# Side-chain swaps in a nanobody designed against YjcQ

The target is the YjcQ protein of Lysinibacillus, possibly a single domain of it.

Target sequence: MNKETIEKRKDLRMHLLIHLYEHYFKNKDKARYLRMKTEDIIADSETELAYKYLVDKGFVKNQSTSSITTLIITVDGIDFLESHILN

Starting nanobody, numbered sequentially along the chain: QVQLVESGGGLVQAGDSLRLSCAASGRTSSIDAMAWFRQAPGKEREFVAAINSSDGSTYYADSVRGRFTISKDNAKNTVNLRMNSLKSEDTAIYYCAAARFSIRALLPDPSFYEYWGQGTQVTVSS

This is the structural model for those sequences.
């Protein structure tokens, strides 16, 4: 295991959390949930692991069927990002 | 920072072909996904096609599958969109977009992309 792989995984987690944050606050005409095809998530193991990390951490909630996964940032995820960006 | 510049738009007749190009400059080594979106007057910006820069995998909206082809010229940092069998419904401003990650589930989502070009107009007359 090398430093570059660790940094890439950390960067991916942050990128996904930021995207959910932006989705939550910019979506005026729909539910704040992000909807994706479950098969597209599970076909990409690094993406699947990154979302699982965020869910296990309490920053994201998910509901998954065999076809559709919905994701939403939690208050803890929002607080984490805002404190991280501010200082 | 990455800059994207589209070219190749124009006025064509239904059934014609057209090729769009998107030249990327700046910190292009950090880019893993490039895509085309389009926006017709009065409509939301819609996904057209995307390419994963590292493995060359391509993805298409259903409305263009079989007619449009996305490709990448790594030597020139250029992404091309070959558009065959054009229809009046294809009339739109076409935008090039780029992102640091190629995430299959998010490729159709314009909010996922970090860098955008200014767009090039494609008009298909009947």
């Amino acid at each position: 295991m090398n430093k570059e792989t660790i940094e890439k995984r950390k960067d991916l987690r942050m990128h996904l959390l930021i995207h959910l944050y932006e989705h939550y606050f910019k979506n005026k005409d729909k539910a704040r949930y992000l909807r994706m095809k479950t098969e597209d998530i599970i076909a990409d193991s690094e993406t699947e692991l990154a979302y699982k990390y965020l869910v296990d951490k309490g920053f994201v909630k998910n509901q998954s069927t065999s076809s559709i996964t919905t994701l939403i940032i939690t208050v803890d995820g929002i607080d984490f990002l805002e404190s991280h960006i501010l200082n | 920072q990455v800059q994207l510049v589209e070219s190749g738009g124009g006025l064509v007749q239904a059934g014609d072909s057209l090729r769009l190009s998107c030249a990327a400059s700046g910190r292009t080594s950090s880019i893993d996904a490039m895509a085309w979106f389009r926006q017709a007057p009065g409509k939301e910006r819609e996904f057209v096609a995307a390419i994963n820069s590292s493995d060359g995998s391509t993805y298409y909206a259903d409305s263009v599958r079989g007619r449009f082809t996305i490709s990448k010229d790594n030597a020139k940092n250029t992404v091309n969109l070959r558009m065959n069998s054009l229809k009046s419904e294809d009339t739109a401003i076409y935008y090039c977009a780029a992102a640091r990650f190629s995430i299959r589930a998010l490729l159709p989502d314009p909010s996922f992309y970090e860098y955008w070009g200014q767009g090039t107009q494609v008009t298909v007359s009947s």

Every structure here is a prediction, and all statements about binding are inferred from those structures without any measurement.

## Leu106 to Ile

In the starting design, which is the first reference, Leu106 of the binder's CDR3 loop rests against the target's helical His19 and strand residue Met36. Swapping it for Ile is predicted to weaken binding, so Leu stays. Ile reaches the same partners and is similarly hydrophobic, which suggests that shape matters: a side chain branched next to the backbone may fit less comfortably.

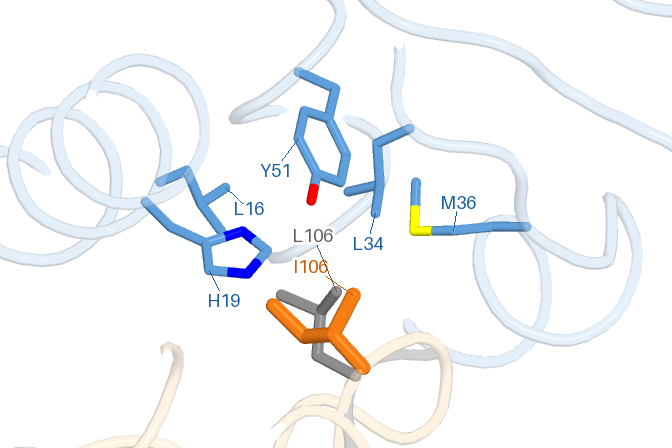
Leu106 to Ile beside target His19 and Met36, with the old side chain in gray, the new one in orange and target residues in blue. The close-ups each come from a single predicted structure, whose polar contacts are dashed; only those that persist from model to model count as bonds in the text.

## Leu106 to Gln

This variant puts a polar amide where Leu106 meets target His19 and Met36. It is a poorer predicted binder and is set aside. The model cannot place it on the target reliably, so its contacts offer no explanation, although burying an amide against methionine would be expected to carry a cost.

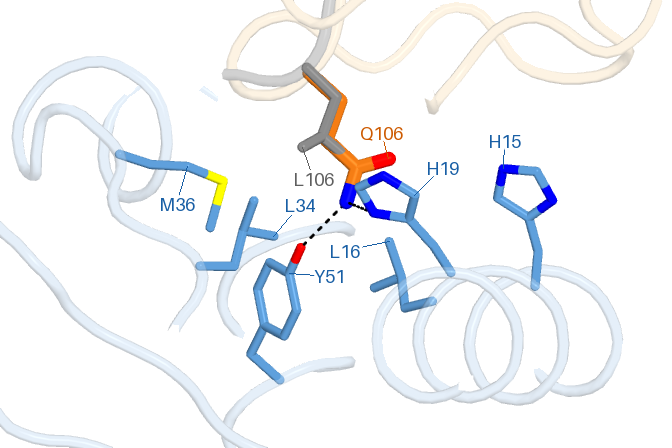
Leu106 to Gln, with target His15, Leu16, His19, Leu34, Met36 and Tyr51.

## Ser111 to Thr

Ser111, in CDR3, forms a hydrogen bond with target His19. With Thr in its place, predicted affinity is about the same, and the reference stands. Thr retains the hydroxyl and the bond, and binder Ala105 picks up a contact with target Ile41. The extra methyl group appears to be tolerated without adding anything useful.

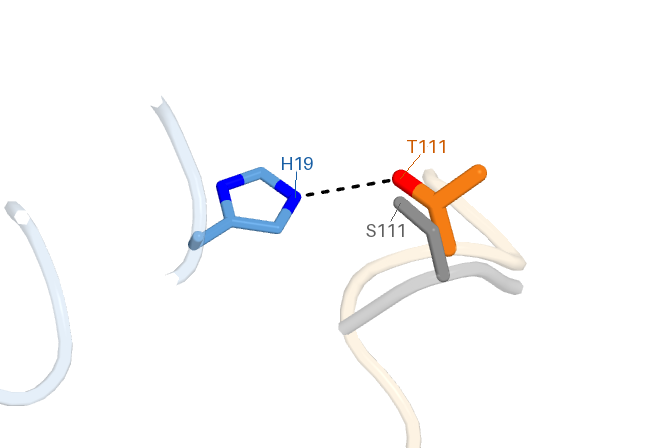
Ser111 to Thr, next to target His19.

## Glu114 to Val

Glu114, near the end of CDR3, lies against target His15. Replacing it with Val leaves the modelled interaction essentially unchanged, and the swap is not adopted. Val makes no lasting contact with the target, while binder Leu106 gains one with target Leu34. The contact between Glu114 and His15 therefore seems dispensable.

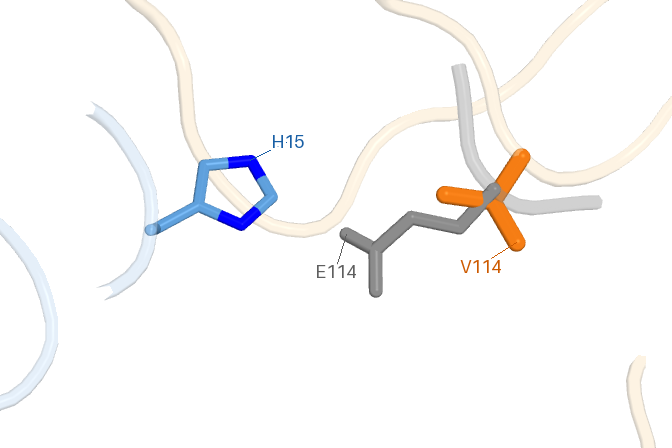
Glu114 to Val, with target His15.

## Leu106 to Asn

Here a shorter amide replaces the leucine that sits against target His19 and Met36. The variant is predicted to bind more weakly, and Leu again stays. Asn keeps touching His19 and forms a hydrogen bond with target Tyr51, and binder Asp109 and Phe112 also settle against His19. The contact from position 106 to Met36 disappears, however, and the gains apparently cannot repay that loss of hydrophobic packing.

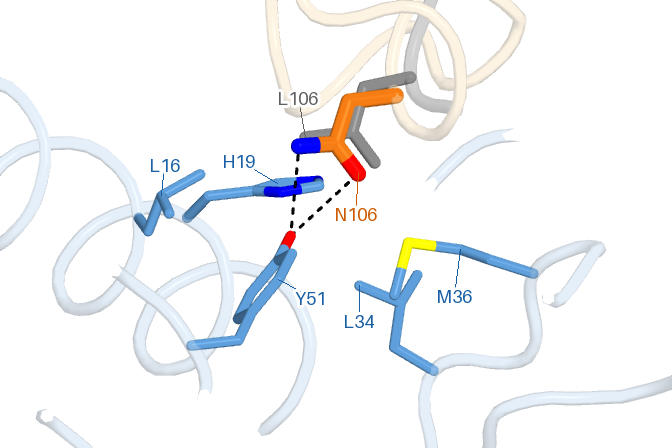
Asn in place of Leu106, among target Leu16, His19, Leu34, Met36 and Tyr51.

## Ser111 to Gly

This swap removes the side chain with which Ser111 hydrogen bonds to target His19. The modelled interaction gets stronger, and the variant becomes the reference. Gly only grazes target His19 and Glu22, so new contacts do not explain the gain. Since Thr preserved the bond without benefit, the bond may be worth less than the extra room or backbone freedom that glycine gives the loop.

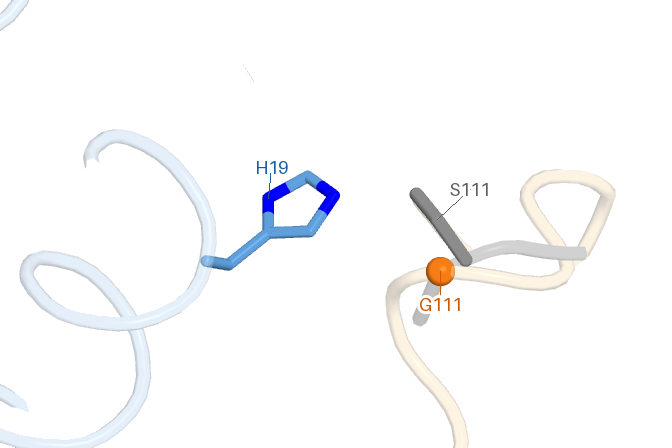
Ser111 to Gly, beside target His19.

## Ser54 to Asn

Ser54 lies in CDR2 and has no persistent contact with the target. Asn there makes no appreciable difference to predicted binding, so Ser is retained. The new side chain does not engage the target either. A salt bridge appears between Asp32 of the binder's CDR1 and target Lys8, but brings no evident advantage in this variant.

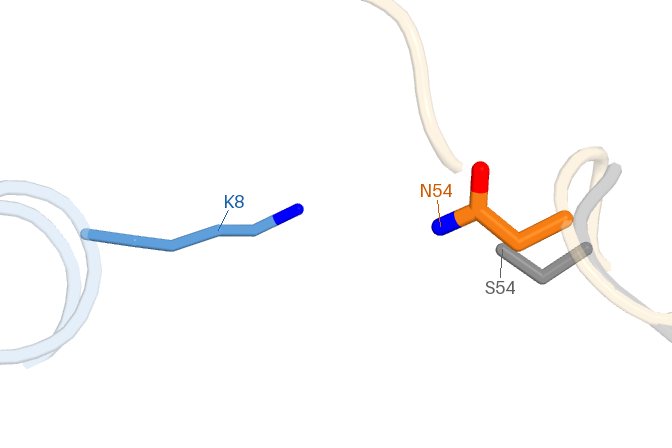
Ser54 to Asn, with target Lys8.

## Ser102 to Phe

Ser102, in CDR3, only brushes Asp44 in a target loop. Exchanging it for Phe is predicted to strengthen binding, and Phe102 joins Gly111 in the reference. The ring is just as marginal a partner for Asp44, so the contacts leave the result unexplained. One possibility is that it steadies the loop between binder Phe101 and Ile103, both of which touch the target.

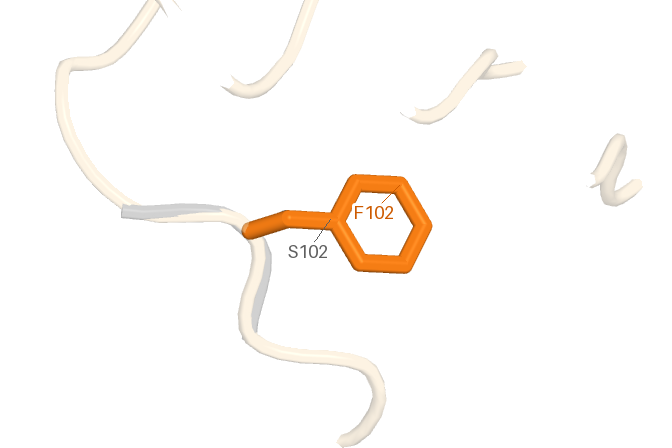
Ser102 to Phe, with no target residue close enough to be drawn.

## Ser53 to Thr and Pro108 to Ser

Two swaps come together, at Ser53 in CDR2 and Pro108 in CDR3, neither of which makes a sustained target contact. The result is a better predicted binder, and both are carried into the new reference. Neither new residue engages the target, and binder Ile103 even loses its contact with target Leu12. An indirect effect on loop shape is plausible, but neither swap can be credited alone.

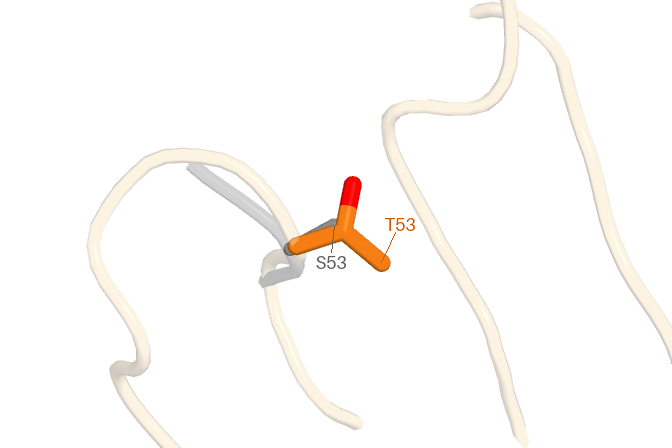
The Ser53 to Thr swap, with no target residue near enough to appear.

## Ser54 to Asn

Ser54, still out of regular contact with the target, is changed to Asn with Thr53 now beside it. Predicted affinity holds level, and the reference is unchanged. Asn again finds no partner, and a contact gained between binder Ala105 and target Ile41 has no evident effect.

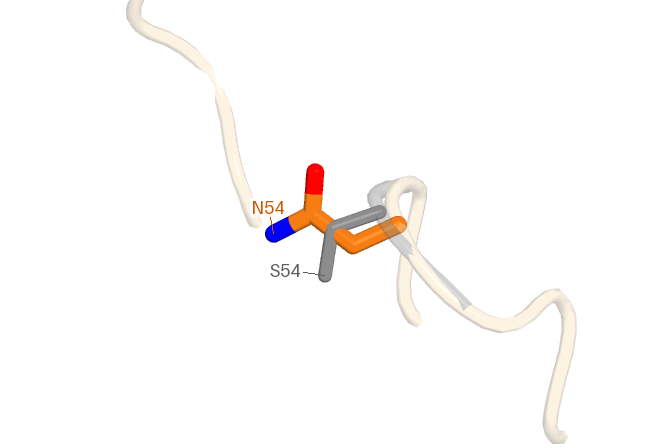
Ser54 to Asn, with no target residue within drawing distance.

## Leu106 to Asn

Asn is now tested in the current reference, where Leu106 still contacts target His19 and Met36. Predicted affinity is far lower, and the variant is dropped. Asn forms its hydrogen bond with target Tyr51, but this time loses both of leucine's partners. A polar link to a neighbouring residue seems a poor substitute for filling the space between them.

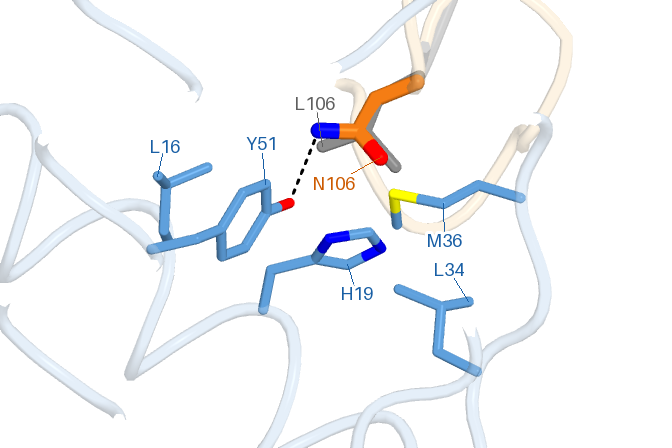
Leu106 to Asn, surrounded by target Leu16, His19, Leu34, Met36 and Tyr51.

## Ala105 to His and Leu106 to Gln

Adjacent CDR3 residues change together: Ala105, which lies against target Met36 and Asp40, and Leu106, which meets His19 and Met36. The modelled interaction gets much weaker, and neither swap is kept.

His105 retains alanine's partners and adds packing and a hydrogen bond with target Tyr51. Gln106 hydrogen bonds to target His15 and His19 and still leans on the latter, but leaves Met36. The whole binder also shifts. Its Arg100, Ile103 and Arg104 gain contacts with target Asp11, Leu12 and Ala43, respectively, while Ile103 parts from Thr47, Asp109 loses its bond to His19 and Glu114 leaves His15. The larger, more polar pair probably cannot fit the original pose. Gln106 alone was unfavorable earlier, but the share due to His105 is unknown.

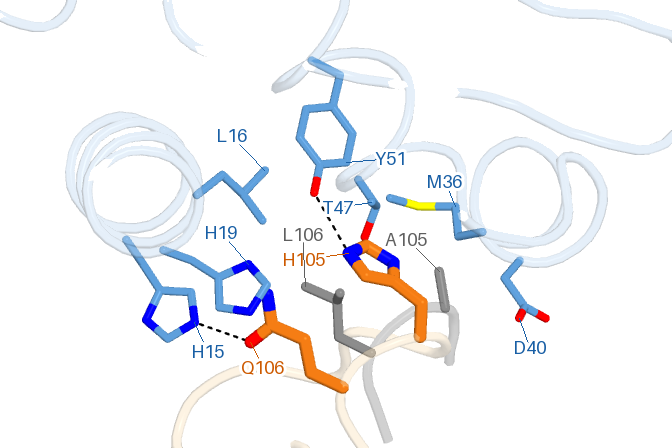
Ala105 to His and Leu106 to Gln, with target His15, His19, Met36, Asp40 and Tyr51.

## Arg104 to Asn

Arg104, in CDR3, lies along the target's helical Asp40 and forms a salt bridge with it. The Asn variant is predicted to bind far more weakly, so Arg remains. Short and neutral, Asn scarcely reaches Asp40, and binder Ile103 also loses contact with target Leu16. The charge and reach of arginine probably anchor this stretch of the loop.

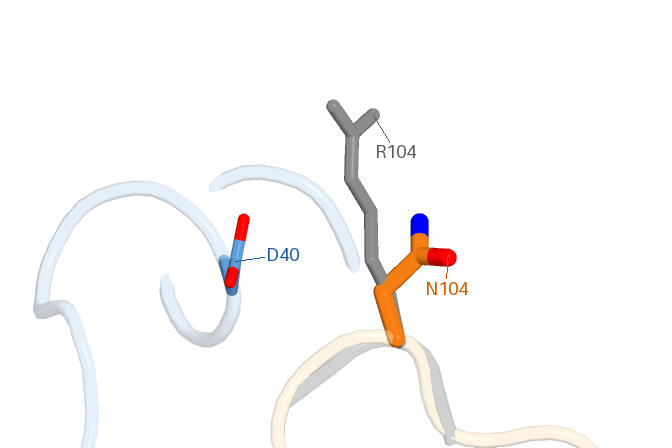
Arg104 to Asn, opposite target Asp40.

## Gly111 to Glu

Gly111, which passes lightly by target His19 and Glu22, is given a long acidic side chain. This is predicted to weaken binding, and Gly is kept. Glu does form a hydrogen bond with target His23, but it may sacrifice glycine's room or flexibility and bring a negative charge close to Glu22. Like Ser and Thr, it offers a hydrogen bond without matching glycine's result.

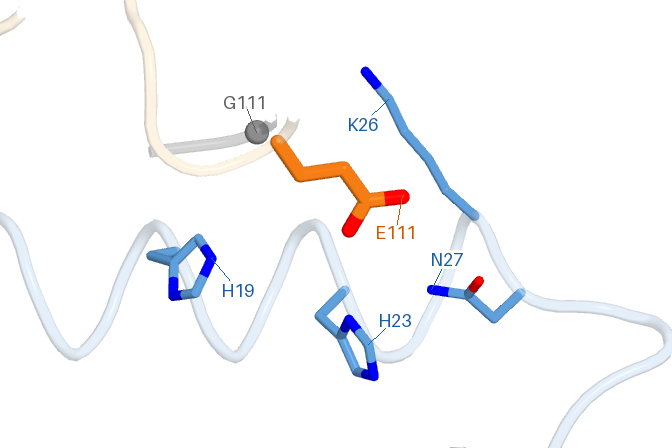
Gly111 to Glu, with target His19, His23, Lys26 and Asn27.

## Glu114 to Gln

Gln removes the charge of Glu114, which rests on target His15, while preserving its length. The variant is a comparable predicted binder and does not replace the reference. The His15 contact persists, and binder Arg100 and Ala105 gain contacts with target Asp11 and Ile41, respectively. As with Val, the negative charge appears unnecessary.

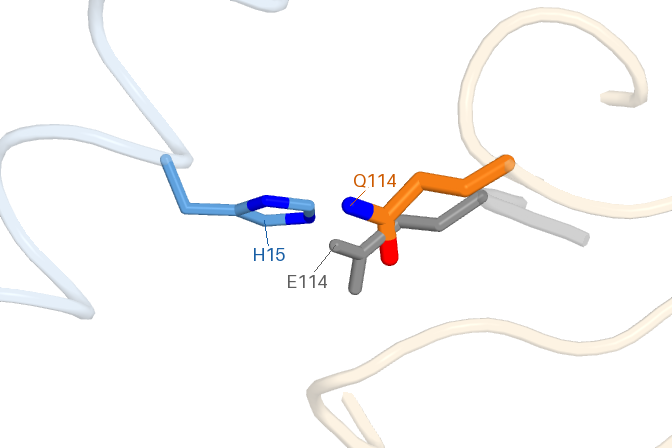
Glu114 to Gln, against target His15.

## Phe101 to Arg

In the reference, Phe101 of CDR3 spreads across a helical patch formed by target Lys8, Asp11, Leu12 and His15. With Arg there, predicted affinity is much lower, and Phe is retained.

Arg forms a salt bridge with Asp11 and both touches and hydrogen bonds to His15, but abandons Lys8 and Leu12. The reference's salt bridge from binder Asp32 to Lys8 is lost, as are the contacts of binder Ile103 with Thr47 and Ala105 with Met36. Binder Arg104 and Ala105 instead gain target Ala43 and Ile41. Despite its charged residues, the patch seems to prefer a flat hydrophobic ring that can cover Leu12 and the carbon atoms of the surrounding side chains.

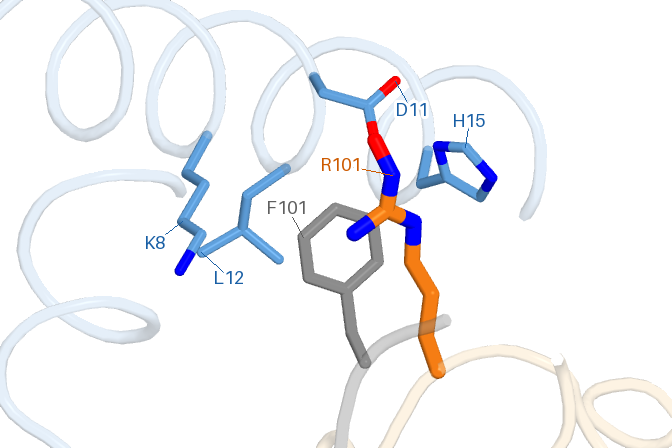
Phe101 to Arg, with target Lys8, Asp11, Leu12 and His15.

## Glu114 to Asp

Asp keeps the charge of Glu114 but shortens the side chain that reaches target His15. The modelled interaction is about as strong as before, and Glu stays. Asp makes only glancing contact with His15. Taken with Val and Gln, this suggests that neither length nor charge matters much here.

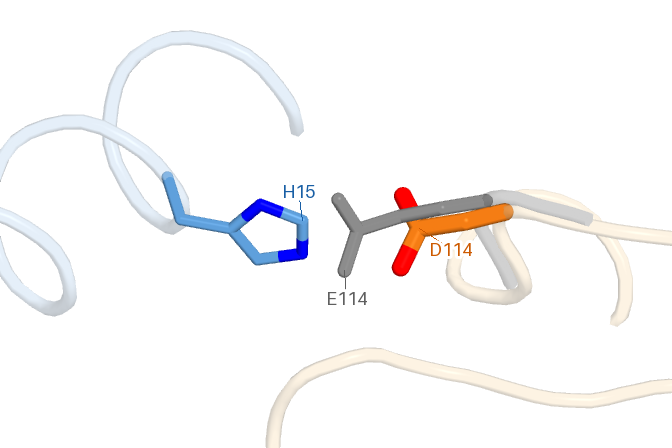
Glu114 to Asp, near target His15.

## Ile103 to Thr

Ile103, in CDR3, sits against the target's helical residues Leu16 and Thr47. The Thr variant is predicted to bind more tightly and becomes the reference. Thr gives up Leu16 but stays against Thr47 and adds a hydrogen bond to it, while binder Arg104 gains a backbone hydrogen bond with target Asp44. Thr shares isoleucine's branching, so it probably supplies a well-placed hydroxyl while preserving much of the fit.

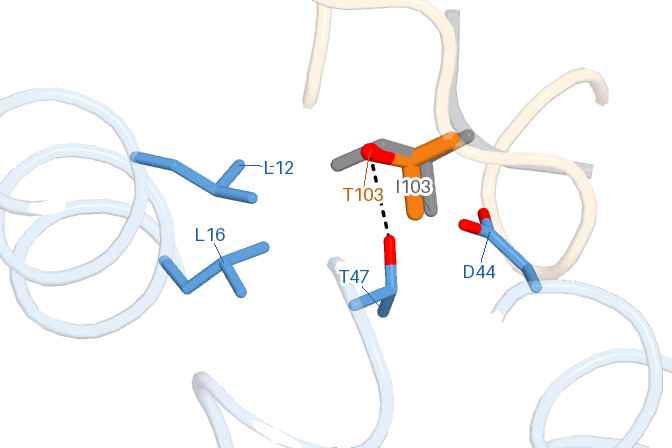
Ile103 to Thr, with target Leu12, Leu16, Asp44 and Thr47.

## Ser54 to Asn

Ser54, which still has no stable partner on the target, is swapped for Asn in the reference containing Thr103. Predicted binding is again essentially unchanged, and Ser stays. Asn also remains clear of the interface, consistent with a position that contributes little in any of the backgrounds tested.

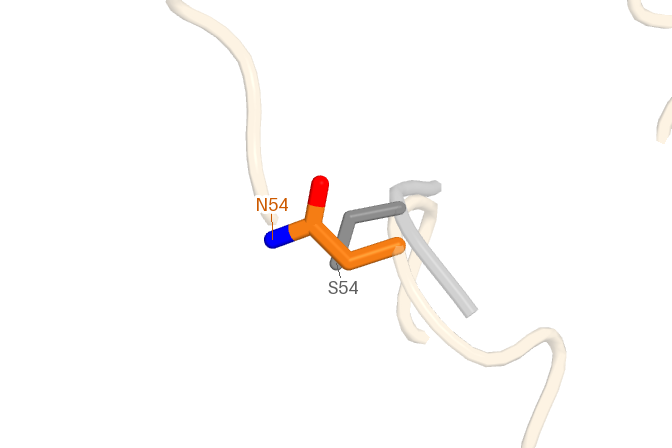
Asn replacing Ser54, with no target residue close enough to show.

## The resulting design and the preferences of the target

The best design overall carries Ser53 to Thr, Ser102 to Phe, Ile103 to Thr, Pro108 to Ser and Ser111 to Gly. It is a far better predicted binder than the starting nanobody, and its interface is modelled with confidence.

Final sequence: QVQLVESGGGLVQAGDSLRLSCAASGRTSSIDAMAWFRQAPGKEREFVAAINTSDGSTYYADSVRGRFTISKDNAKNTVNLRMNSLKSEDTAIYYCAAARFFTRALLSDPGFYEYWGQGTQVTVSS

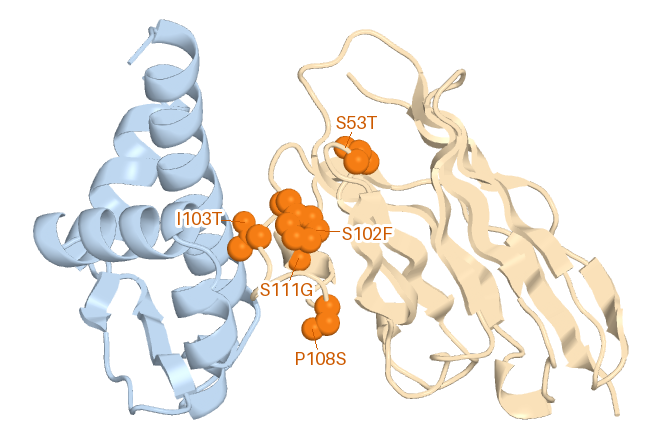
The whole final complex, with the target in pale blue, the binder in pale orange and the side chains that differ from the start as orange spheres.

CDR3 carries most of the modelled interface. The predictions favor an aromatic ring at binder position 101 over target Lys8, Asp11, Leu12 and His15, and a small hydroxyl-bearing residue at 103 against Thr47. They favor a long, positive side chain at 104 to pair with Asp40, and leucine specifically at 106, against His19 and Met36. Binder Ala105 fits against target Met36, Asp40 and Ile41, with support from Asp32 on Lys8, Asp109 on His19 and Phe112 on His15, although none of these binder residues was varied alone.

At the margins, the predictions favor Gly at 111, Phe at 102 and the pair Thr53 and Ser108, probably for indirect reasons, and are indifferent to the swaps tried at 54 and 114. They argue against Arg at 101, a short neutral residue at 104, Ile or an amide at 106, and Glu at 111. Above all, they disfavor trading the hydrophobic packing at 101 and 106 for polar contacts, even when the new hydrogen bonds or salt bridges do form.